Researcher: The target is a Lactobacillus protein containing a LytTR family DNA-binding domain, and the binder is a 65-residue minibinder.

Target sequence: MIPVKYQDIYSLEVASRETNIYTENQQFSYHDRLSNMKANLPNYFIEASRSAIFNFNYIDHLELLDNWLIDVVLTNNYRIQISRRNIRNLKERLGI

Starting design: MKYYRIHRLIIYNEKLAKRFIKKFKGLKRIKIVKIKKKGNIYYIYFESDVDSEELFKIIAEVLKK

Co-folded model of the target and the binder:
Amino acid sequence: MIPVKYQDIYSLEVASRETNIYTENQQFSYHDRLSNMKANLPNYFIEASRSAIFNFNYIDHLELLDNWLIDVVLTNNYRIQISRRNIRNLKERLGI
Amino acid sequence: MKYYRIHRLIIYNEKLAKRFIKKFKGLKRIKIVKIKKKGNIYYIYFESDVDSEELFKIIAEVLKK
Repeated sequence: MIPVKYQDIYSLEVASRETNIYTENQQFSYHDRLSNMKANLPNYFIEASRSAIFNFNYIDHLELLDNWLIDVVLTNNYRIQISRRNIRNLKERLGI
Repeated sequence: MKYYRIHRLIIYNEKLAKRFIKKFKGLKRIKIVKIKKKGNIYYIYFESDVDSEELFKIIAEVLKK
């Protein structure tokens, strides 16, 4: 059981055997692996890489350096780079 | 609705920025509000009534080879 509501989570990151959960103003370590948590996350969570997932409701803007380099900047000023592999997977998921 | 909070793109590549501008101009549900340019960096401000999933789909289409 995570100590915060899913809707208040800005991002999740791998931290060894745990998961760091970021909200607007706080960071928590949760004793579960991110890979285990993925199945239970609501559909507004987007996988950025094997080590990071973000809540698309908190995107402030996107920074695009080229077709393969995308940074997501959240409203709490955290920056998450979407990996090249996940850009490809996103295109495939969308049938492109 | 809160799903529509993405209202700008910052694009560091002129060719890519022009592709986004052309794509967005062709869509009824996205409206470009303002375009600012600082050197090679394009700031595209827009309004939309599409949800976040469809917006990501549109972005992926522009990035498609």

What is the site like?

Modeller: The binder's first strand pairs with the target strand at L62 to L64. Its second helix lies along a largely nonpolar surface, including the target's I59, I70, L94 and I96. All structures and binding effects here are computed predictions, not measurements.

Researcher: The first trial is R5L/A60K. How does it fare?

Modeller: It ranks worse, with no reliable placement on the target. Binder R5, in the first strand, had no stable contact, while A60, in the second helix, grazed the target's K91, L94 and I96. Lysine may be unwelcome beside that greasy, positively charged patch, but the edits aren't separated.

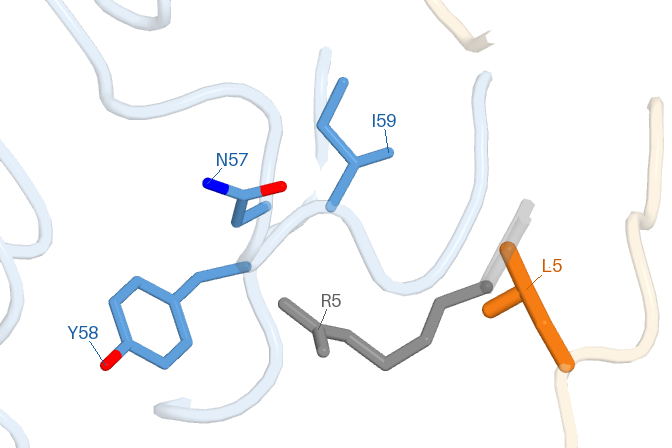
R5L overlaid on the earlier pose near target N57, Y58 and I59, with the old side chain gray, the new one orange and target residues blue. Dashes in these pictures mark polar contacts in a single prediction; a bond that most other predictions lack is treated as absent in the text.

Researcher: What about L9Y/Y12R/N13Q/E61D?

Modeller: Worse than the start, and the pose is uncertain. Binder L9 rested against target L62, N13 brushed L65, and E61 touched I96. Binder Y12, just past the strand, hydrogen-bonded to target E63 and lay against L65. Losing its ring is one possible cause.

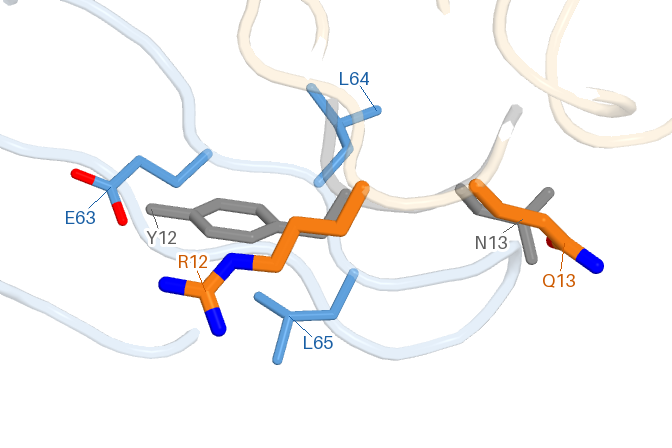
Y12R/N13Q overlaid on the earlier pose, with target E63, L64 and L65.

Researcher: And K2R/I6R/L9R/L63A?

Modeller: This ranks worse too, without a dependable pose. Binder K2 hardly reached the target, but I6 met target I59, L9 met L62, and L63, in the second helix, met N67 and I70. Charging or shortening those nonpolar side chains probably costs hydrophobic contact.

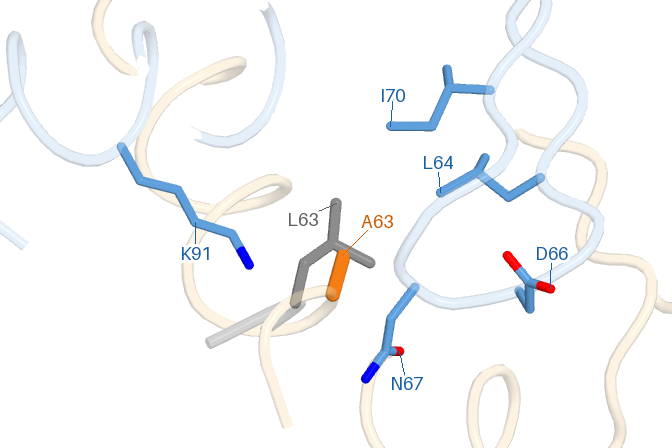
L63A overlaid on the earlier pose, with target N67, I70 and K91.

Researcher: What happens with I6K/L63Y?

Modeller: The ranking is worse, and no trustworthy complex emerges. The binder's contacts with target I59, N67 and I70 are at stake again, and this pair can't show which edit matters.

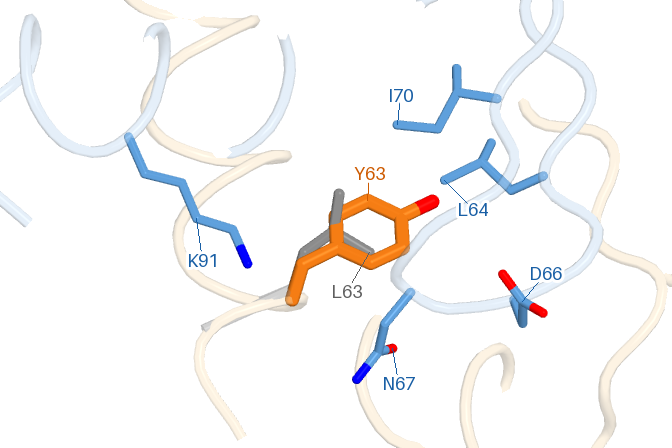
L63Y overlaid on the earlier pose, with target L64, N67 and I70.

Researcher: How does L9N/A60L/E61P do?

Modeller: It ranks worse and finds no settled pose. Asparagine puts a polar group where binder L9 met target L62. Proline may also distort the binder's helix near target I96, so A60L can't be judged separately.

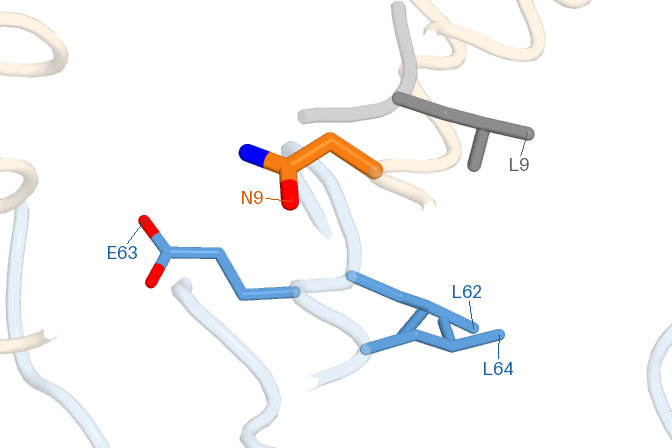
L9N with target L62, E63 and L64.

Researcher: And R5F/L9Y?

Modeller: Worse, with the binder's placement in doubt. Since binder R5 had no lasting contact, I suspect tyrosine is too bulky or polar for L9's spot against target L62, though R5F could contribute.

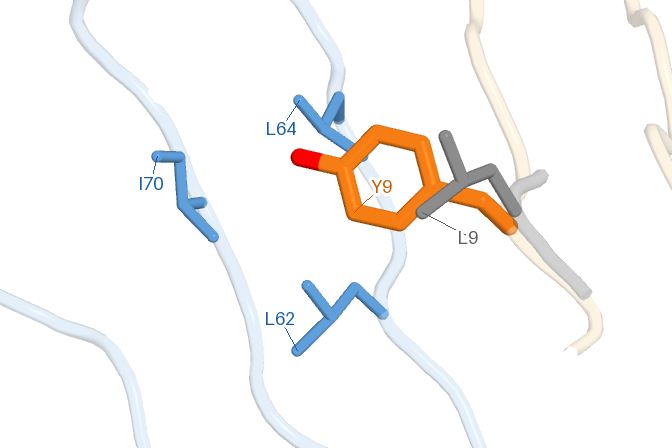
L9Y overlaid on the earlier pose, with target L62, L64 and I70.

Researcher: What does L63Y do alone?

Modeller: It ranks worse, leaving no credible pose, so the start remains the best design so far. Here the edit is isolated: tyrosine serves less well than leucine against target N67 and I70, perhaps because of its shape or the cost of burying a hydroxyl.

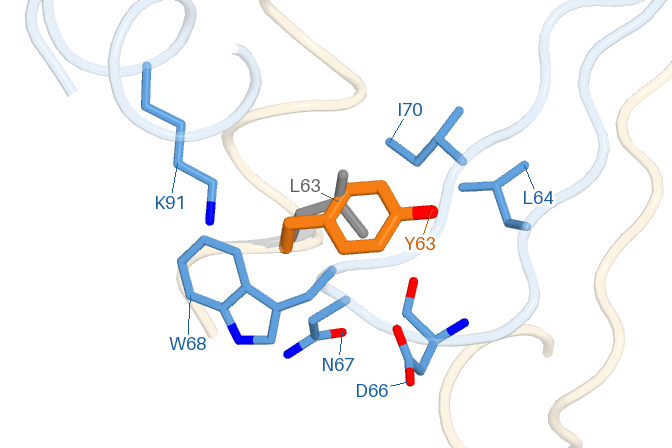
L63Y overlaid on the earlier pose, with target N67, W68 and I70.

Researcher: Next is R8K/A60I/L63F.

Modeller: That ranks far better and becomes the best design so far. Binder F63 keeps leucine's contacts with target N67 and I70 and adds L64, D66, W68, L69 and I87. Binder I60 presses against target L90 and I96, where alanine made only glancing contact. Binder K8 stays against target H61, but loses arginine's hydrogen bond there and its salt bridge to D60. Binder R19 also loses its hydrogen bond to target N67.

Fuller nonpolar packing plausibly outweighs those losses, although no edit is isolated. It also suggests that tyrosine's problem was its hydroxyl rather than its ring.

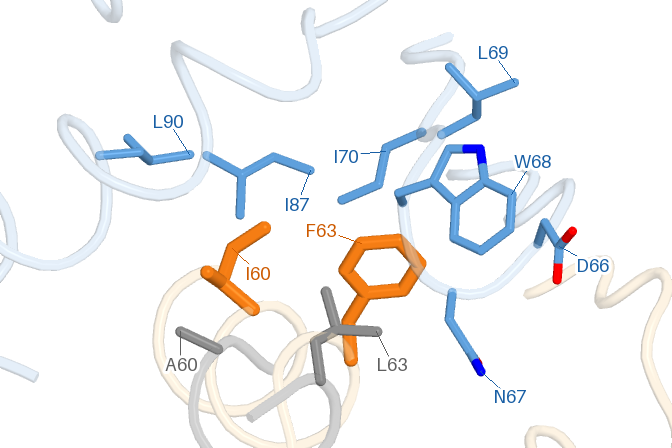
L63F/A60I with target W68, I70, I87 and L90.

Researcher: Building on that, what about I6K/I11V/S52K/K57R?

Modeller: It ranks better, and all these edits carry forward. In the second helix, binder K52 hydrogen-bonds to the backbone of target N57 and I59, where serine scarcely made contact. Binder R57 keeps lysine's contacts with target L94 and I96 and adds a hydrogen bond to L94's backbone. Binder V11 still meets target L64, while K6 gives up target I59. The new bonds may help, but the credit can't be assigned.

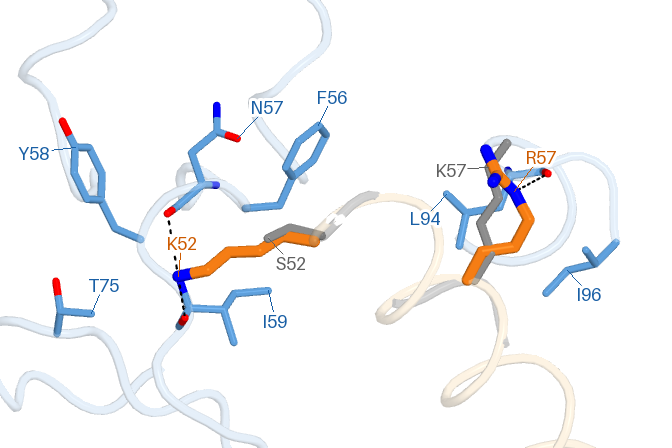
S52K/K57R with target N57, I59, L94 and I96.

Researcher: How about V11S/L16A?

Modeller: The design ranks worse. Binder position 11, in the strand, and 16, in the first helix, both still touch target L64, but with smaller side chains, one now polar. Binder Y12 loses that leucine too, and K64 loses target I87 and K91. Thinner nonpolar cover around target L64 is a likely explanation.

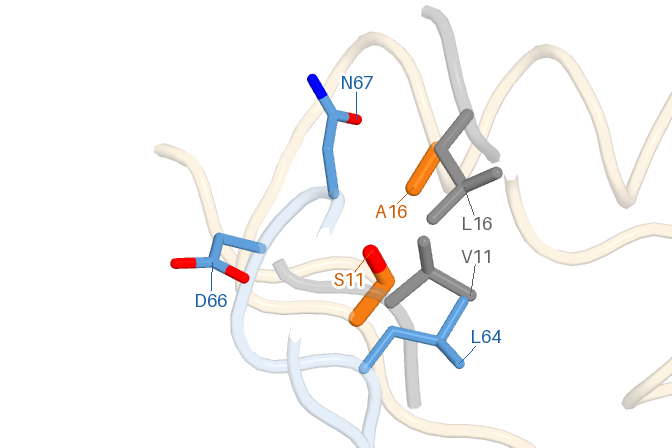
L16A/V11S with target L64, D66 and N67.

Researcher: And I10L/F63R?

Modeller: Far worse, with no convincing pose. Arginine brings a charge to where binder F63 nestled among target L64, W68, I70 and I87, which is my main suspect. However, binder I10 pairs with the backbone of target L62 and L64, and leucine favors strands less than isoleucine does.

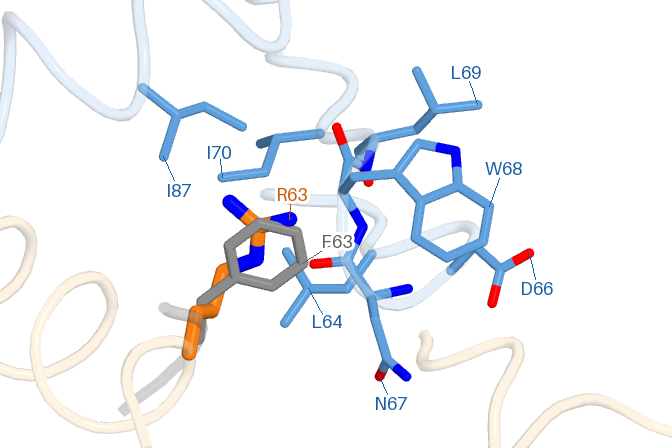
F63R overlaid on the earlier pose, with target L64, W68, I70 and I87.

Researcher: What does E61Y give?

Modeller: A better ranking, so it joins the best design so far. Both side chains touch I96, the target's last residue, and binder F63 loses target L69. The contacts alone don't explain the gain, but an aromatic ring probably suits isoleucine better than a carboxylate does.

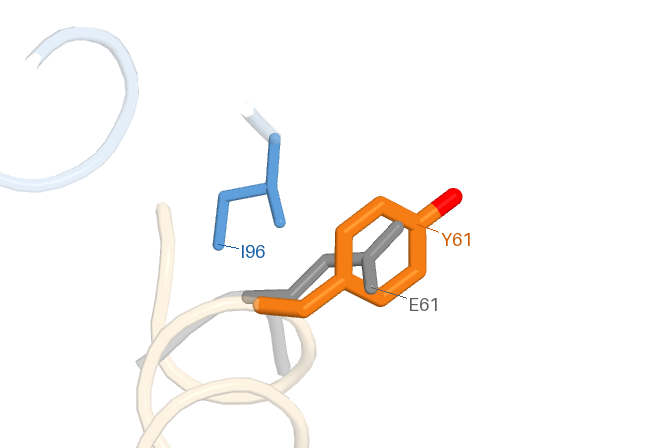
E61Y with target I96.

Researcher: Then L16F/E53K/F63V?

Modeller: It ranks far worse, and the pose becomes unreliable. Valine probably can't fill binder F63's space against target W68, I70 and I87. The other edits enlarge the binder's L16 beside target L64 and reverse a charge beside target F56, so either could share the blame.

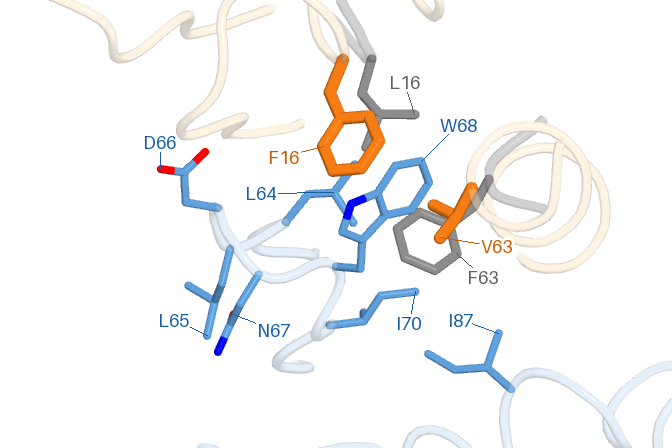
F63V/L16F with target L64, W68, I70 and I87.

Researcher: Where does L9W/F20Y/Y61F land?

Modeller: Far worse, again without a pose to trust. Binder L9 fitted against target L62 and L64, where tryptophan may be too large. F20Y adds a hydroxyl to the first helix near target L64, and Y61F removes one near target I96. Their separate effects are unknown.

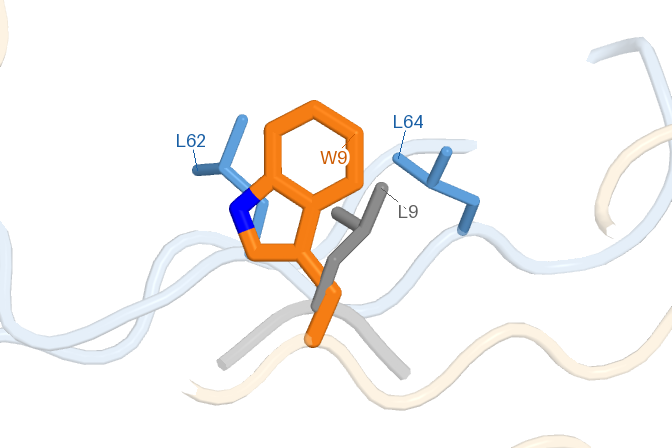
L9W overlaid on the earlier pose, with target L62 and L64.

Researcher: What about the reversion K52S?

Modeller: The ranking is about the same, so lysine stays. Serine loses the hydrogen bonds to the backbone of target N57 and I59 and only skims target F56 and N57. Those bonds evidently add little here, which weakens the case that they drove the earlier gain.

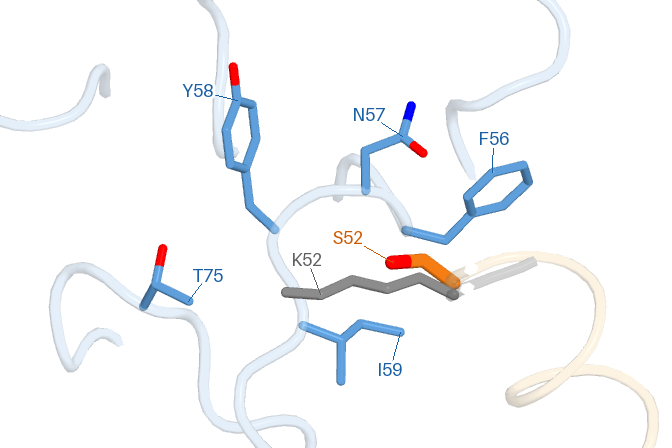
K52S with target F56, N57 and I59.

Researcher: And K8T/R57F?

Modeller: This pair ranks worse. Binder T8 only grazes target H61. Binder F57 lies against target L90 and L94 but can't make arginine's hydrogen bond to the L94 backbone, while binder F56 loses target L94 and I60 loses L94 and I96. The ring may be displacing its neighbors, though K8T could also matter.

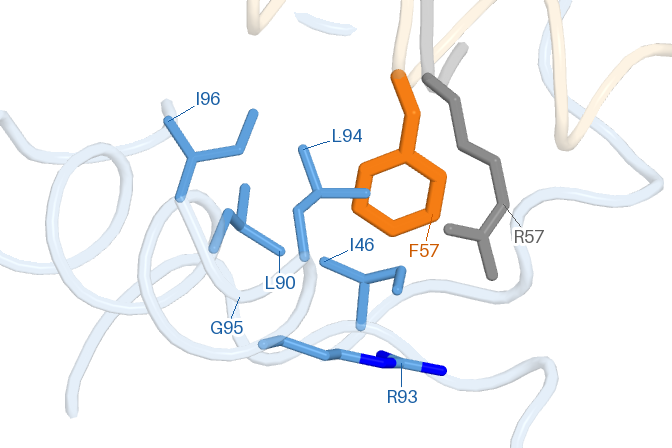
R57F with target L90, L94 and I96.

Researcher: How does N13S/F56M/I59V/I60F compare?

Modeller: It ranks worse than the best design so far. Binder F56 reached target I46, F54, I59, L62, I82, L90 and L94, and methionine keeps only I59 and L62. Binder F60 shifts toward target I70, I87 and K91, abandoning L94 and I96. Binder V59 still meets target L62, and S13 has no stable contact. Losing F56's broad reach seems the likeliest cost.

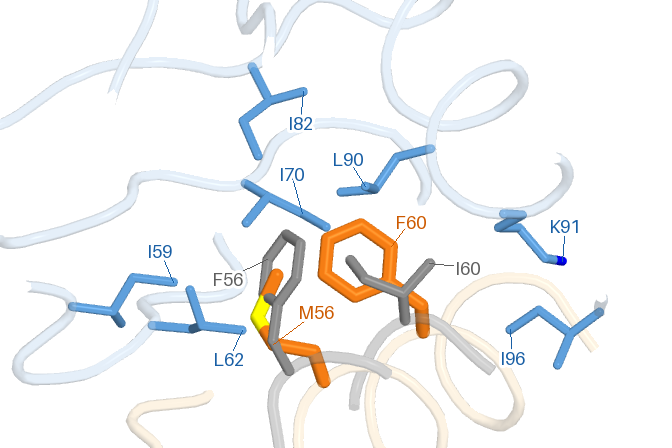
F56M/I60F with target I59, L62, I70 and L90.

Researcher: What about I10V/K64L?

Modeller: It ranks better, and both edits are kept. Binder V10 preserves the backbone pairing with target L62 and L64 and the contact with E63, but lets go of H61. Binder L64, near the helix's end, touches target K91 as lysine did. Removing a positive charge beside that lysine may relieve repulsion, though the contacts show no clear gain.

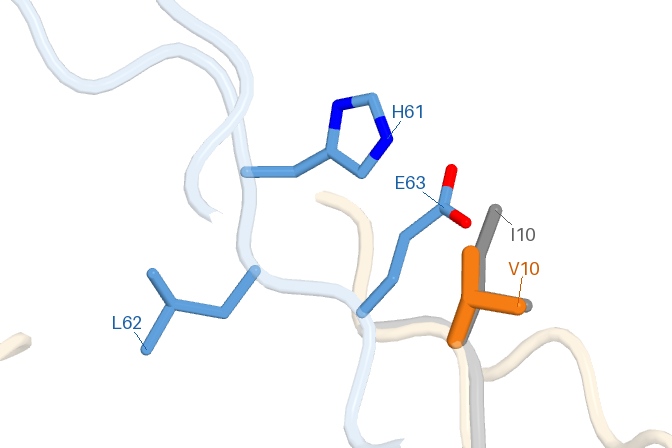
I10V with target H61, L62 and E63.

Researcher: And N13R?

Modeller: The ranking is essentially unchanged, so the edit isn't kept. In the binder's loop, asparagine had no stable contact, whereas arginine hydrogen-bonds to the backbone of target D66 and touches W68. Meanwhile binder Y12 loses its hydrogen bond to target E63, so the changes may cancel.

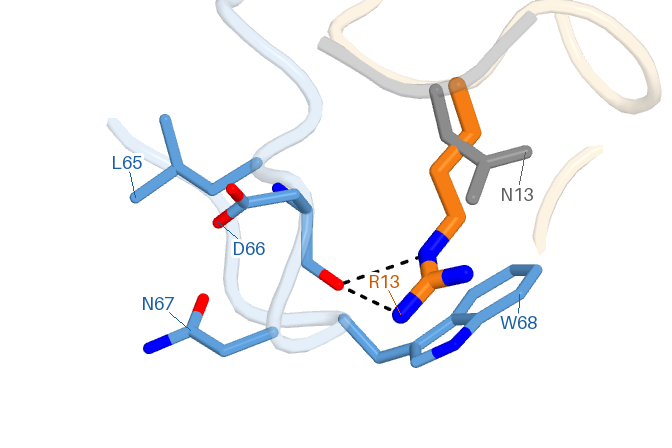
N13R with target D66, N67 and W68.

Researcher: Which design is best overall?

Modeller: The one carrying I6K/R8K/I10V/I11V/S52K/K57R/A60I/E61Y/L63F/K64L. It ranks far better than the start, and its interface is predicted with confidence.

Final design: MKYYRKHKLVVYNEKLAKRFIKKFKGLKRIKIVKIKKKGNIYYIYFESDVDKEELFRIIIYVFLK

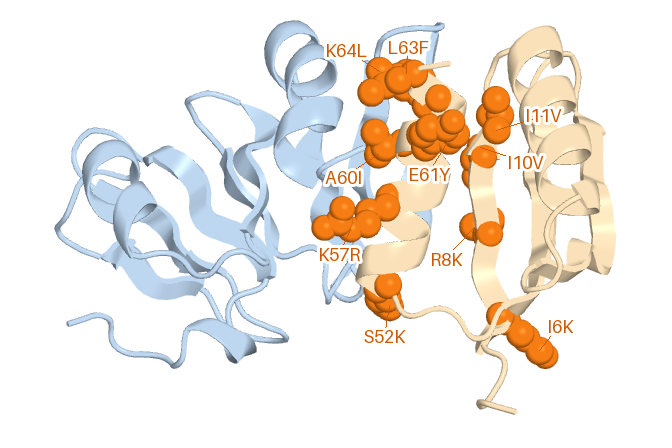
The final complex, with the target pale blue, the binder pale orange and side chains that differ from the start as orange spheres.

Researcher: So what does this target want from a binder?

Modeller: The predictions favor a strand paired with target L62 and L64, beside a helix that fills the neighboring nonpolar surface. Along the binder's strand, that means leucine at 9, valine or isoleucine at 10 and 11, and then tyrosine at 12. Binder L16 and F20 help cover target L64.

On the binder's helix, they favor phenylalanine at 56 against target I46, F54 and L62, isoleucine at 60 against L90, L94 and I96, and phenylalanine at 63 against W68, I70 and I87. Around the edge, binder R57 reaches the backbone of target L94, Y61 covers I96, and an uncharged L64 sits by K91.

They argue against tyrosine at binder 63 and, less certainly because other edits came along, against small or charged residues there, polar or bulky ones at 9, and shrinking 11, 16 or 56. Extra hydrogen bonds from binder 13 or 52 bring no clear predicted benefit.